A small nonpolar patch surrounded by acids and bases asks a binder to cover hydrophobic surface while accommodating charges of both signs. That is the problem at this site, mostly strands and loops, on subunit 8B of DNA-directed RNA polymerases II, IV and V from Solanaceae. The binder is an antibody Fv. All structures and outcomes here are model predictions, and none comes from experiment.

Target: MDAFHFDEIIKVLKVDADGKKYDKVSRIEAESSDGATSFQLDIHSELYPMKRKELYRMVISTSLHMDGSAATSYPPEGKSLADKFEYIVHGLVYKVSMDGSGPDKKVVVYVSFGGLQLMLKSDPLKAQKFKLDQKLFLLLRKMVK

Starting Fv: VH: EVQLVESGGGLVQPKGSLKLSCAASGFAFDWFLMNWVRQAPGKGLEWVARIRRQSDGGVTYYADSVKDRFTISRDDSQSMLYLQMNNLKTEDTAMYYCVRVWSDYWGQGTSVTVSS VL: DIQMTQSPASLSASVGETVTITCRASGNIGKNLAWFQQKQGKSPQLLVYNADGLEDGVPSRFSGSGSGTQYSLKINSLQPEDFGSYYCQHNDDRLYTFGGGTKLEIK

Predicted complex (target, then binder):
Amino acid sequence: MDAFHFDEIIKVLKVDADGKKYDKVSRIEAESSDGATSFQLDIHSELYPMKRKELYRMVISTSLHMDGSAATSYPPEGKSLADKFEYIVHGLVYKVSMDGSGPDKKVVVYVSFGGLQLMLKSDPLKAQKFKLDQKLFLLLRKMVK
Amino acid sequence: EVQLVESGGGLVQPKGSLKLSCAASGFAFDWFLMNWVRQAPGKGLEWVARIRRQSDGGVTYYADSVKDRFTISRDDSQSMLYLQMNNLKTEDTAMYYCVRVWSDYWGQGTSVTVSS
Amino acid sequence: DIQMTQSPASLSASVGETVTITCRASGNIGKNLAWFQQKQGKSPQLLVYNADGLEDGVPSRFSGSGSGTQYSLKINSLQPEDFGSYYCQHNDDRLYTFGGGTKLEIK
Repeated sequence: MDAFHFDEIIKVLKVDADGKKYDKVSRIEAESSDGATSFQLDIHSELYPMKRKELYRMVISTSLHMDGSAATSYPPEGKSLADKFEYIVHGLVYKVSMDGSGPDKKVVVYVSFGGLQLMLKSDPLKAQKFKLDQKLFLLLRKMVK
Repeated sequence: EVQLVESGGGLVQPKGSLKLSCAASGFAFDWFLMNWVRQAPGKGLEWVARIRRQSDGGVTYYADSVKDRFTISRDDSQSMLYLQMNNLKTEDTAMYYCVRVWSDYWGQGTSVTVSS
Repeated sequence: DIQMTQSPASLSASVGETVTITCRASGNIGKNLAWFQQKQGKSPQLLVYNADGLEDGVPSRFSGSGSGTQYSLKINSLQPEDFGSYYCQHNDDRLYTFGGGTKLEIK
């Protein structure tokens, strides 16, 4: 799956911890089940409400094709990654930076989905596919525990 | 229900070995980083070991006090976490807990006593 | 490696009092700190995550606070079921670090 930059279960830890700034947007804080990645994610909460302690599968990919191709067209019905997920947004990596030094350094990736932000902080190896100016899809599906 | 159930504890002499098991159920175990944490009688909590998921290379980490003597491992097909303990010392006497990433679920523990 | 210094090591208090337990980190931990309660003979239970997030089912008389290197757990209007041991924990991506613990006893 060369197009997949991220495919993990995440746990929602906080929702709007610093208060809600916009009626239809929530900022969630979450961590991955692999122990390597933490996030702040702005979400269209009226359309896709997320609550503390809920688990989600989160995929970040350059393509919606399930075969991992980088096709520029939408895949046929039944062959789209989007058919398996509940919430899909498309965005752009606008910043990639490093945090810390030495063996404990982390990569921080910033993605904008039409003004809504993802900030993802992870190990360099887990984040190595993220590049400045990449267009990416973020896909979420709620998991039963 | 998410459940973690430890087993394999017991009484062992110094320099002996034990293998602890943790049976996981109620969640997709192979997606999760796992830990062992121990508590000596009347003492505080001490982290022992960590194993990342196999898709991340199964990288392991150990407390200095157990490094080179203990080995954490996992069998994702059986949803099992293990701790192989070799060259045991009296200071390894403790209750041993299996702990899921985020520390949101702990097992009930299995007791290990290392005594002459 | 970050070291966690928890104080006090033991604490006696009466029902209805307010108590505060502190943890000091040897370096900035960015609110990556949790608090646990352990009753005698039981496994630890999560009370507070990310310094100030209250776990579901935990009474509102518990609260966490802090940032940087200094963190606190406060228990208002102490109840009989609150006595036991309390631990802070820092989660590094590689390991956990626990505070030394606080034994909270009635009277």

H: and L: mark the heavy and light chains, each numbered sequentially, and residues without a prefix belong to the target. Each mutant is made from and compared with the reference, the best design so far, which is initially the starting Fv.

H:G26N + H:Y105K underperforms in silico and is dropped. In CDR-H1, H:Asn26 only grazes Lys145, as the glycine did. In CDR-H3, H:Tyr105 hydrogen-bonds to Lys145, whereas the lysine finds no lasting partner, perhaps through charge repulsion. Salt bridges to Lys11 and Lys126 also disappear, and the cost cannot be assigned to either substitution alone.

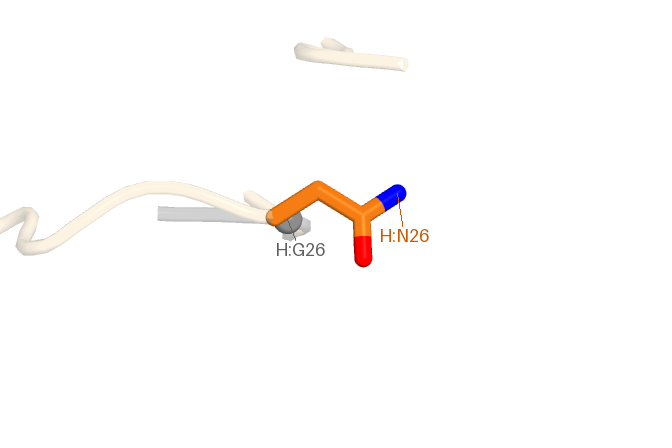
H:G26N with the old binder laid onto the new pose and no target residue near enough to draw; close-ups show old side chains gray, new ones orange and target residues blue. These views use one predicted model apiece and draw its polar contacts as dashes; the text follows the consensus of the predictions, so the two can differ.

H:W102Y is predicted to weaken binding greatly, so the tryptophan stays. From CDR-H3 it lies against Lys11, Glu31, Ser32, Ser33 and Leu55 and hydrogen-bonds to the Ser32 backbone. The mutant cannot be placed reliably, which suggests that a smaller aromatic ring does not replace the broad indole.

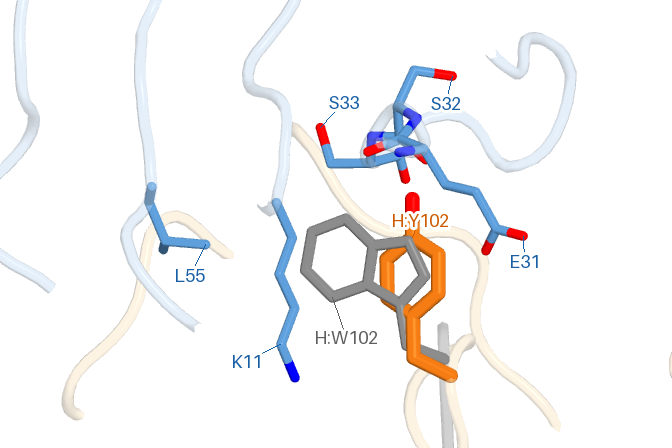
H:W102Y overlaid on the reference pose, with target Lys11, Glu31, Ser32, Ser33 and Leu55.

H:W31L is computed to be unfavorable and is set aside. Leucine at this CDR-H1 position keeps the Ile9 contact and the backbone hydrogen bond to Ser33, but gives up the tryptophan's contact with Asp7 and Glu8. It is probably too small to cover that stretch of strand.

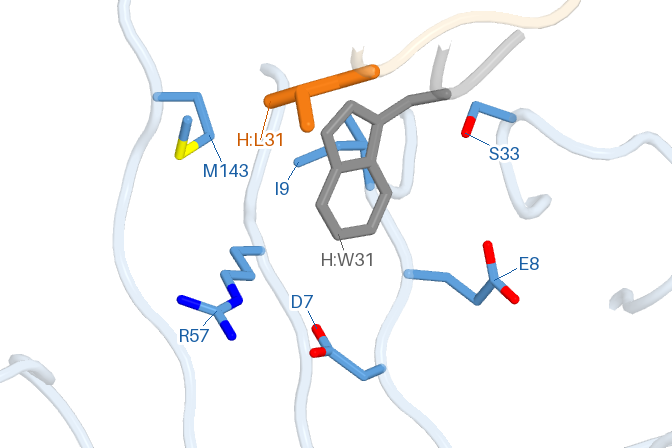
H:W31L beside target Asp7, Glu8, Ile9, Ser33, Arg57 and Met143.

H:R53L + L:Y49R underperforms badly in silico, leaving the reference unchanged. H:Arg53 in CDR-H2 forms a salt bridge with Glu8, while framework L:Tyr49 rests on Leu13 and Lys14 and hydrogen-bonds to Arg52. The mutant has no dependable pose. Removing a charge pair and putting arginine beside basic residues could each contribute.

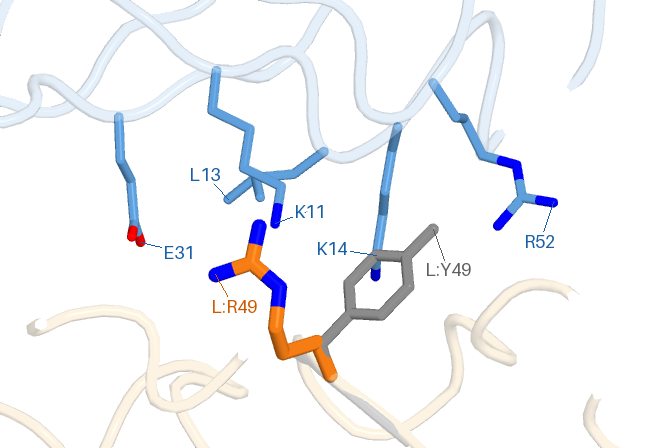
L:Y49R overlaid on the reference pose, with target Lys11, Leu13, Lys14, Glu31 and Arg52.

H:F32W is computed to be strongly unfavorable and is discarded. H:Phe32 in CDR-H1 sits against Ile9 and Ser33. The larger indole may not fit there, although the mutant's placement is too uncertain to show a clash.

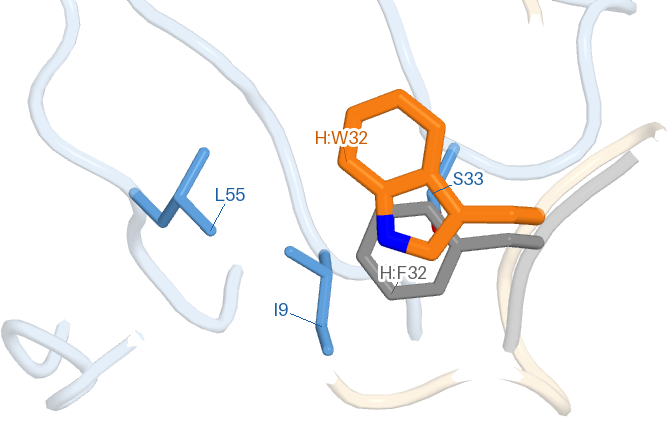
H:F32W overlaid on the reference pose, with target Ile9, Ser33 and Leu55.

L:N50Q is predicted to weaken binding and is not kept. The backbone hydrogen bond from this CDR-L2 residue to Lys14 gives way to contact with Leu13 and a hydrogen bond to Glu31, and H:Trp102 reaches Ile10. These contacts do not readily explain the decline.

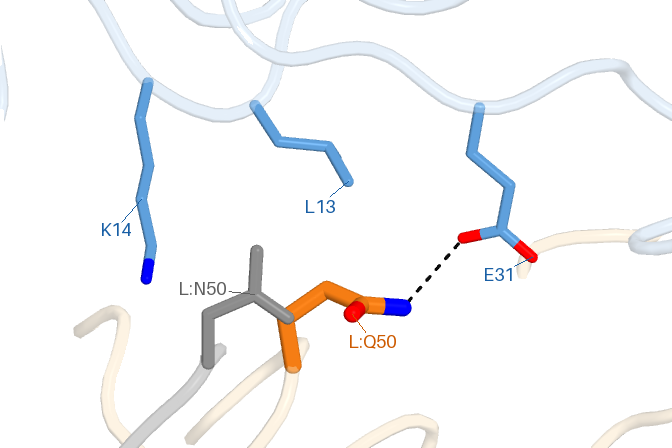
L:N50Q with target Leu13, Lys14 and Glu31.

H:A28L + H:L33K, both in CDR-H1, underperforms by a wide margin in silico and is dropped. H:Ala28 has no stable contact, whereas H:Leu33 pairs backbone to backbone with Ser33 and leans on Asp34. Lysine might seem suited to that aspartate, yet no trustworthy pose emerges, and this mutant alone cannot separate the substitutions.

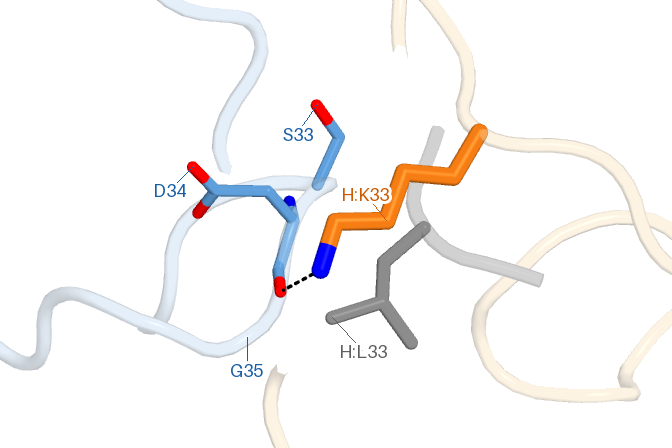
H:L33K with target Ser33, Asp34 and Gly35.

For H:F27D + H:W102E, binding is predicted to weaken sharply, and the reference stands. H:Phe27 only brushes Lys145, though it may support CDR-H1 internally. Glutamate at H:102 removes the indole and would bring negative charge near Glu31. The complex is not modelled with confidence, which, like the tyrosine result, fits a need for tryptophan.

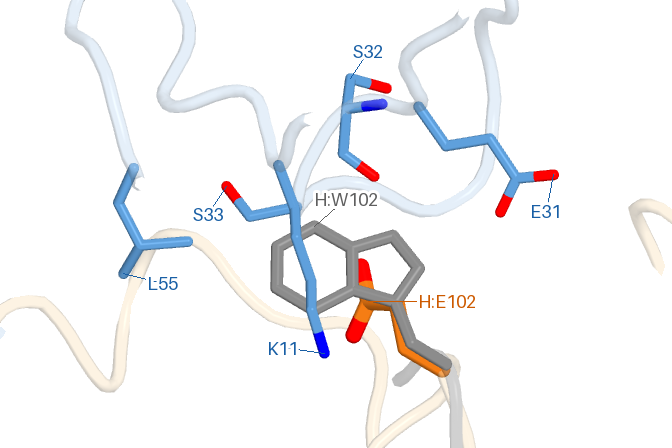
H:W102E overlaid on the reference pose, with target Lys11, Glu31, Ser32, Ser33 and Leu55.

H:W31Y + H:Q54K outperforms the starting Fv in silico and becomes the reference. H:Tyr31 still covers Asp7, Glu8 and Ile9 and keeps the backbone bond to Ser33, while adding hydrogen bonds to Asp7 and Arg57. Its hydroxyl can both donate and accept, which suits these neighbors. H:Arg53 gains a bond to the Asp7 backbone, and L:Asp56 loses its salt bridge with Arg52. Neither residue at H:54 in CDR-H2 holds a contact, so tyrosine is the likelier contributor, but it is not tested alone.

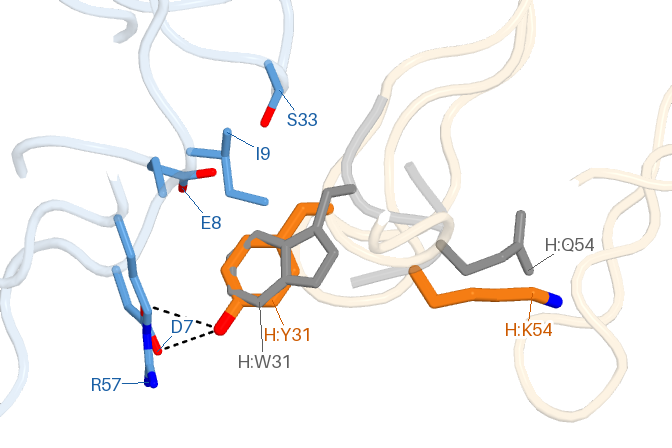
H:W31Y + H:Q54K with target Asp7, Glu8, Ile9, Ser33 and Arg57.

H:F32Q + L:D52L is computed to be highly unfavorable and is discarded. Glutamine replaces the ring lying on Ile9 and Ser33 with a polar amide, while L:Asp52 in CDR-L2 only skims Lys14 in this reference. Lost nonpolar packing is a plausible cause, but the mutant gives no reliable geometry and the leucine may contribute.

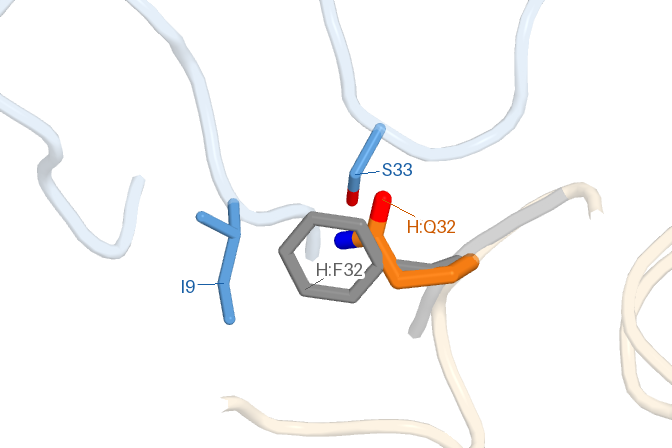
H:F32Q overlaid on the reference pose, with target Ile9 and Ser33.

H:D104L is predicted to weaken binding substantially, so it is not adopted. The CDR-H3 aspartate forms a salt bridge with Lys11, and leucine makes no persistent contact in its place. New links from H:Arg52 to Asp34 and from H:Trp102 to Glu31 apparently do not compensate.

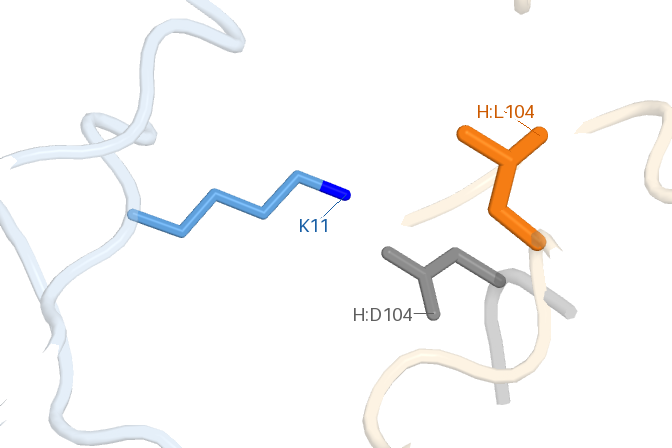
H:D104L with target Lys11.

H:D104N underperforms in silico, though less severely, and the aspartate remains. Asparagine preserves size and polarity but also loses Lys11, and H:Tyr31 no longer lies against Asp7 and Glu8. Together, these mutants suggest that the charge matters and that a polar residue is tolerated better than a hydrophobic one.

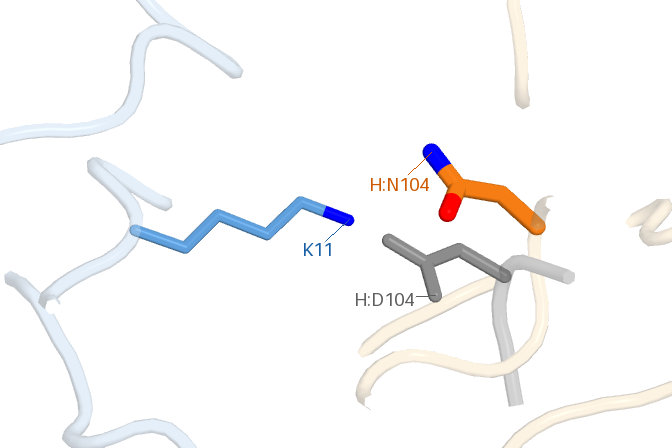
H:D104N with target Lys11.

H:A28L is computed to be favorable and joins the reference. Alanine just brushes Ile9, and leucine lightly touches Met143 as well. Extra nonpolar coverage may help, though such faint contacts are a thin explanation. The result points to H:L33K as the liability in the earlier pair, with the caveat that the background has since changed.

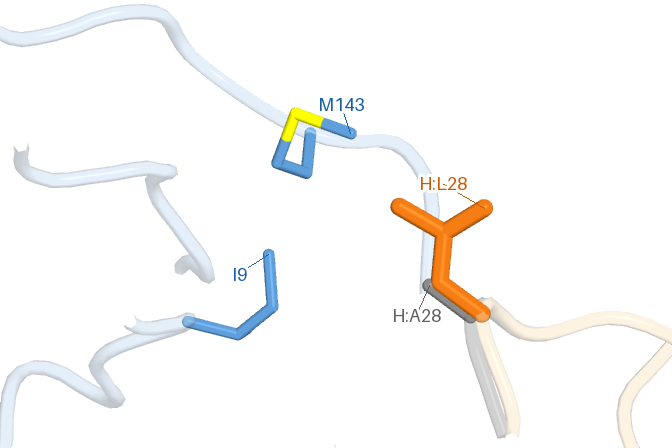
H:A28L with target Ile9 and Met143.

H:V101L + L:Y49W is computed to be about neutral and is not carried forward. Leucine in CDR-H3 meets Ser33 just as valine does. The tryptophan keeps Leu13 and Lys53 and trades the tyrosine's hydrogen bond to Arg52 for packing against Arg52 and Lys11. H:Trp102 also engages Glu31, and L:Asp52 pairs with Arg52, yet the added contacts bring no clear advantage.

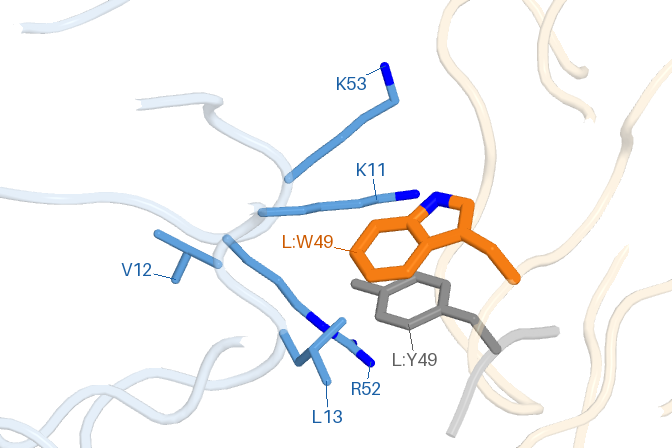
L:Y49W with target Lys11, Val12, Leu13, Arg52 and Lys53.

H:Y31V underperforms heavily in silico, and tyrosine is retained. Valine reaches only Ile9, losing Asp7, Glu8, Arg57 and the backbone bond to Ser33. The Fv shifts, H:Phe32 leaves Ile9 and Ser33 for Leu55, and the H:Leu33 backbone pairing breaks. As with leucine earlier, an aliphatic side chain seems unable to do the work of a ring here.

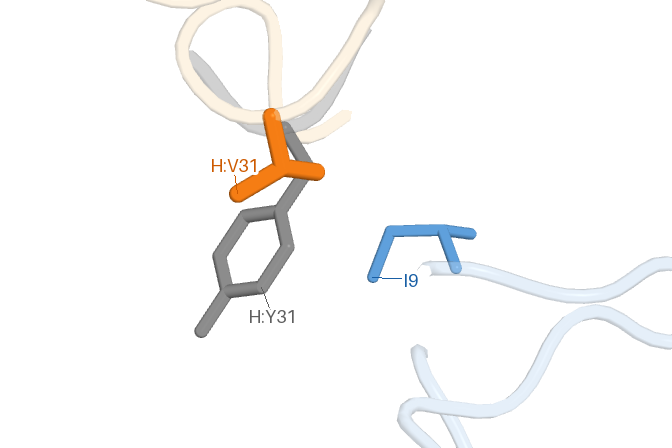
H:Y31V with target Ile9, the old binder laid onto the new pose.

H:D56Y + L:K31D is predicted to strengthen binding and becomes the reference. H:Asp56 in CDR-H2 pairs with Lys126 but sits near the like charges of Glu8 and Asp34. Tyrosine gives up that salt bridge, lies against Lys126 and Asp123, and hydrogen-bonds to Asp123. In CDR-L1, a lysine close to Lys14 becomes an aspartate that forms a salt bridge with it. Elsewhere, H:Trp102 bonds to Glu31 and L:Asp52 pairs with Arg52, while contacts with Ile10 and Leu13 are lost. Both substitutions plausibly relieve repulsion, and their shares are unknown.

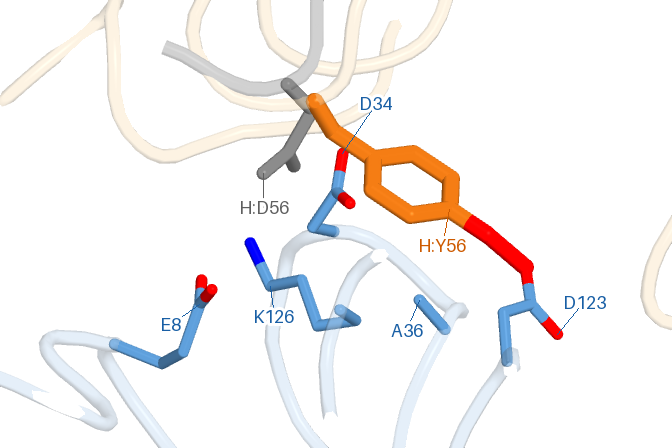
H:D56Y with target Glu8, Asp34, Ala36, Asp123 and Lys126.

The best design overall carries H:A28L + H:W31Y + H:Q54K + H:D56Y + L:K31D. It far outperforms the starting Fv in silico, and its interface is predicted with confidence.

Final Fv: VH: EVQLVESGGGLVQPKGSLKLSCAASGFLFDYFLMNWVRQAPGKGLEWVARIRRKSYGGVTYYADSVKDRFTISRDDSQSMLYLQMNNLKTEDTAMYYCVRVWSDYWGQGTSVTVSS VL: DIQMTQSPASLSASVGETVTITCRASGNIGDNLAWFQQKQGKSPQLLVYNADGLEDGVPSRFSGSGSGTQYSLKINSLQPEDFGSYYCQHNDDRLYTFGGGTKLEIK

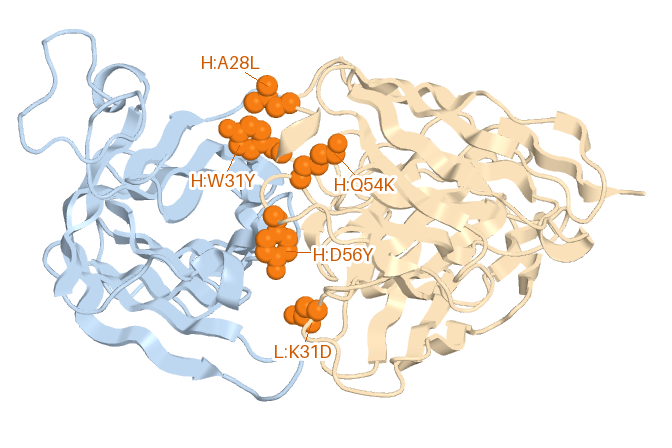
The whole final complex, with the target pale blue, the binder pale orange and side chains that differ from the start as orange spheres.

The predictions favor a heavy-chain aromatic core around Ile9 and Ser33: tryptophan at H:102, phenylalanine at H:32, and a ring at H:31 spanning Asp7 to Ile9, with tyrosine adding a hydrogen bond to Asp7. Leucine suits H:28 beside Ile9, and it is worth keeping at H:33, whose backbone pairs with Ser33.

Around that core, they favor matching the local charge. The best design has H:Arg53 at Glu8, L:Asp31 at Lys14, neutral H:Tyr56 across Asp123 and Lys126, and light-chain aspartates facing Arg52, Lys53 and Lys106, although none of these is tested in isolation. Aspartate is also preferred at H:104, even though its Lys11 salt bridge is not among the final contacts. The predictions argue against aliphatic residues at H:31, resizing the rings at H:32 and H:102, neutralizing H:104 and, more tentatively, placing positive charge beside Lys14, Arg52 or Lys145.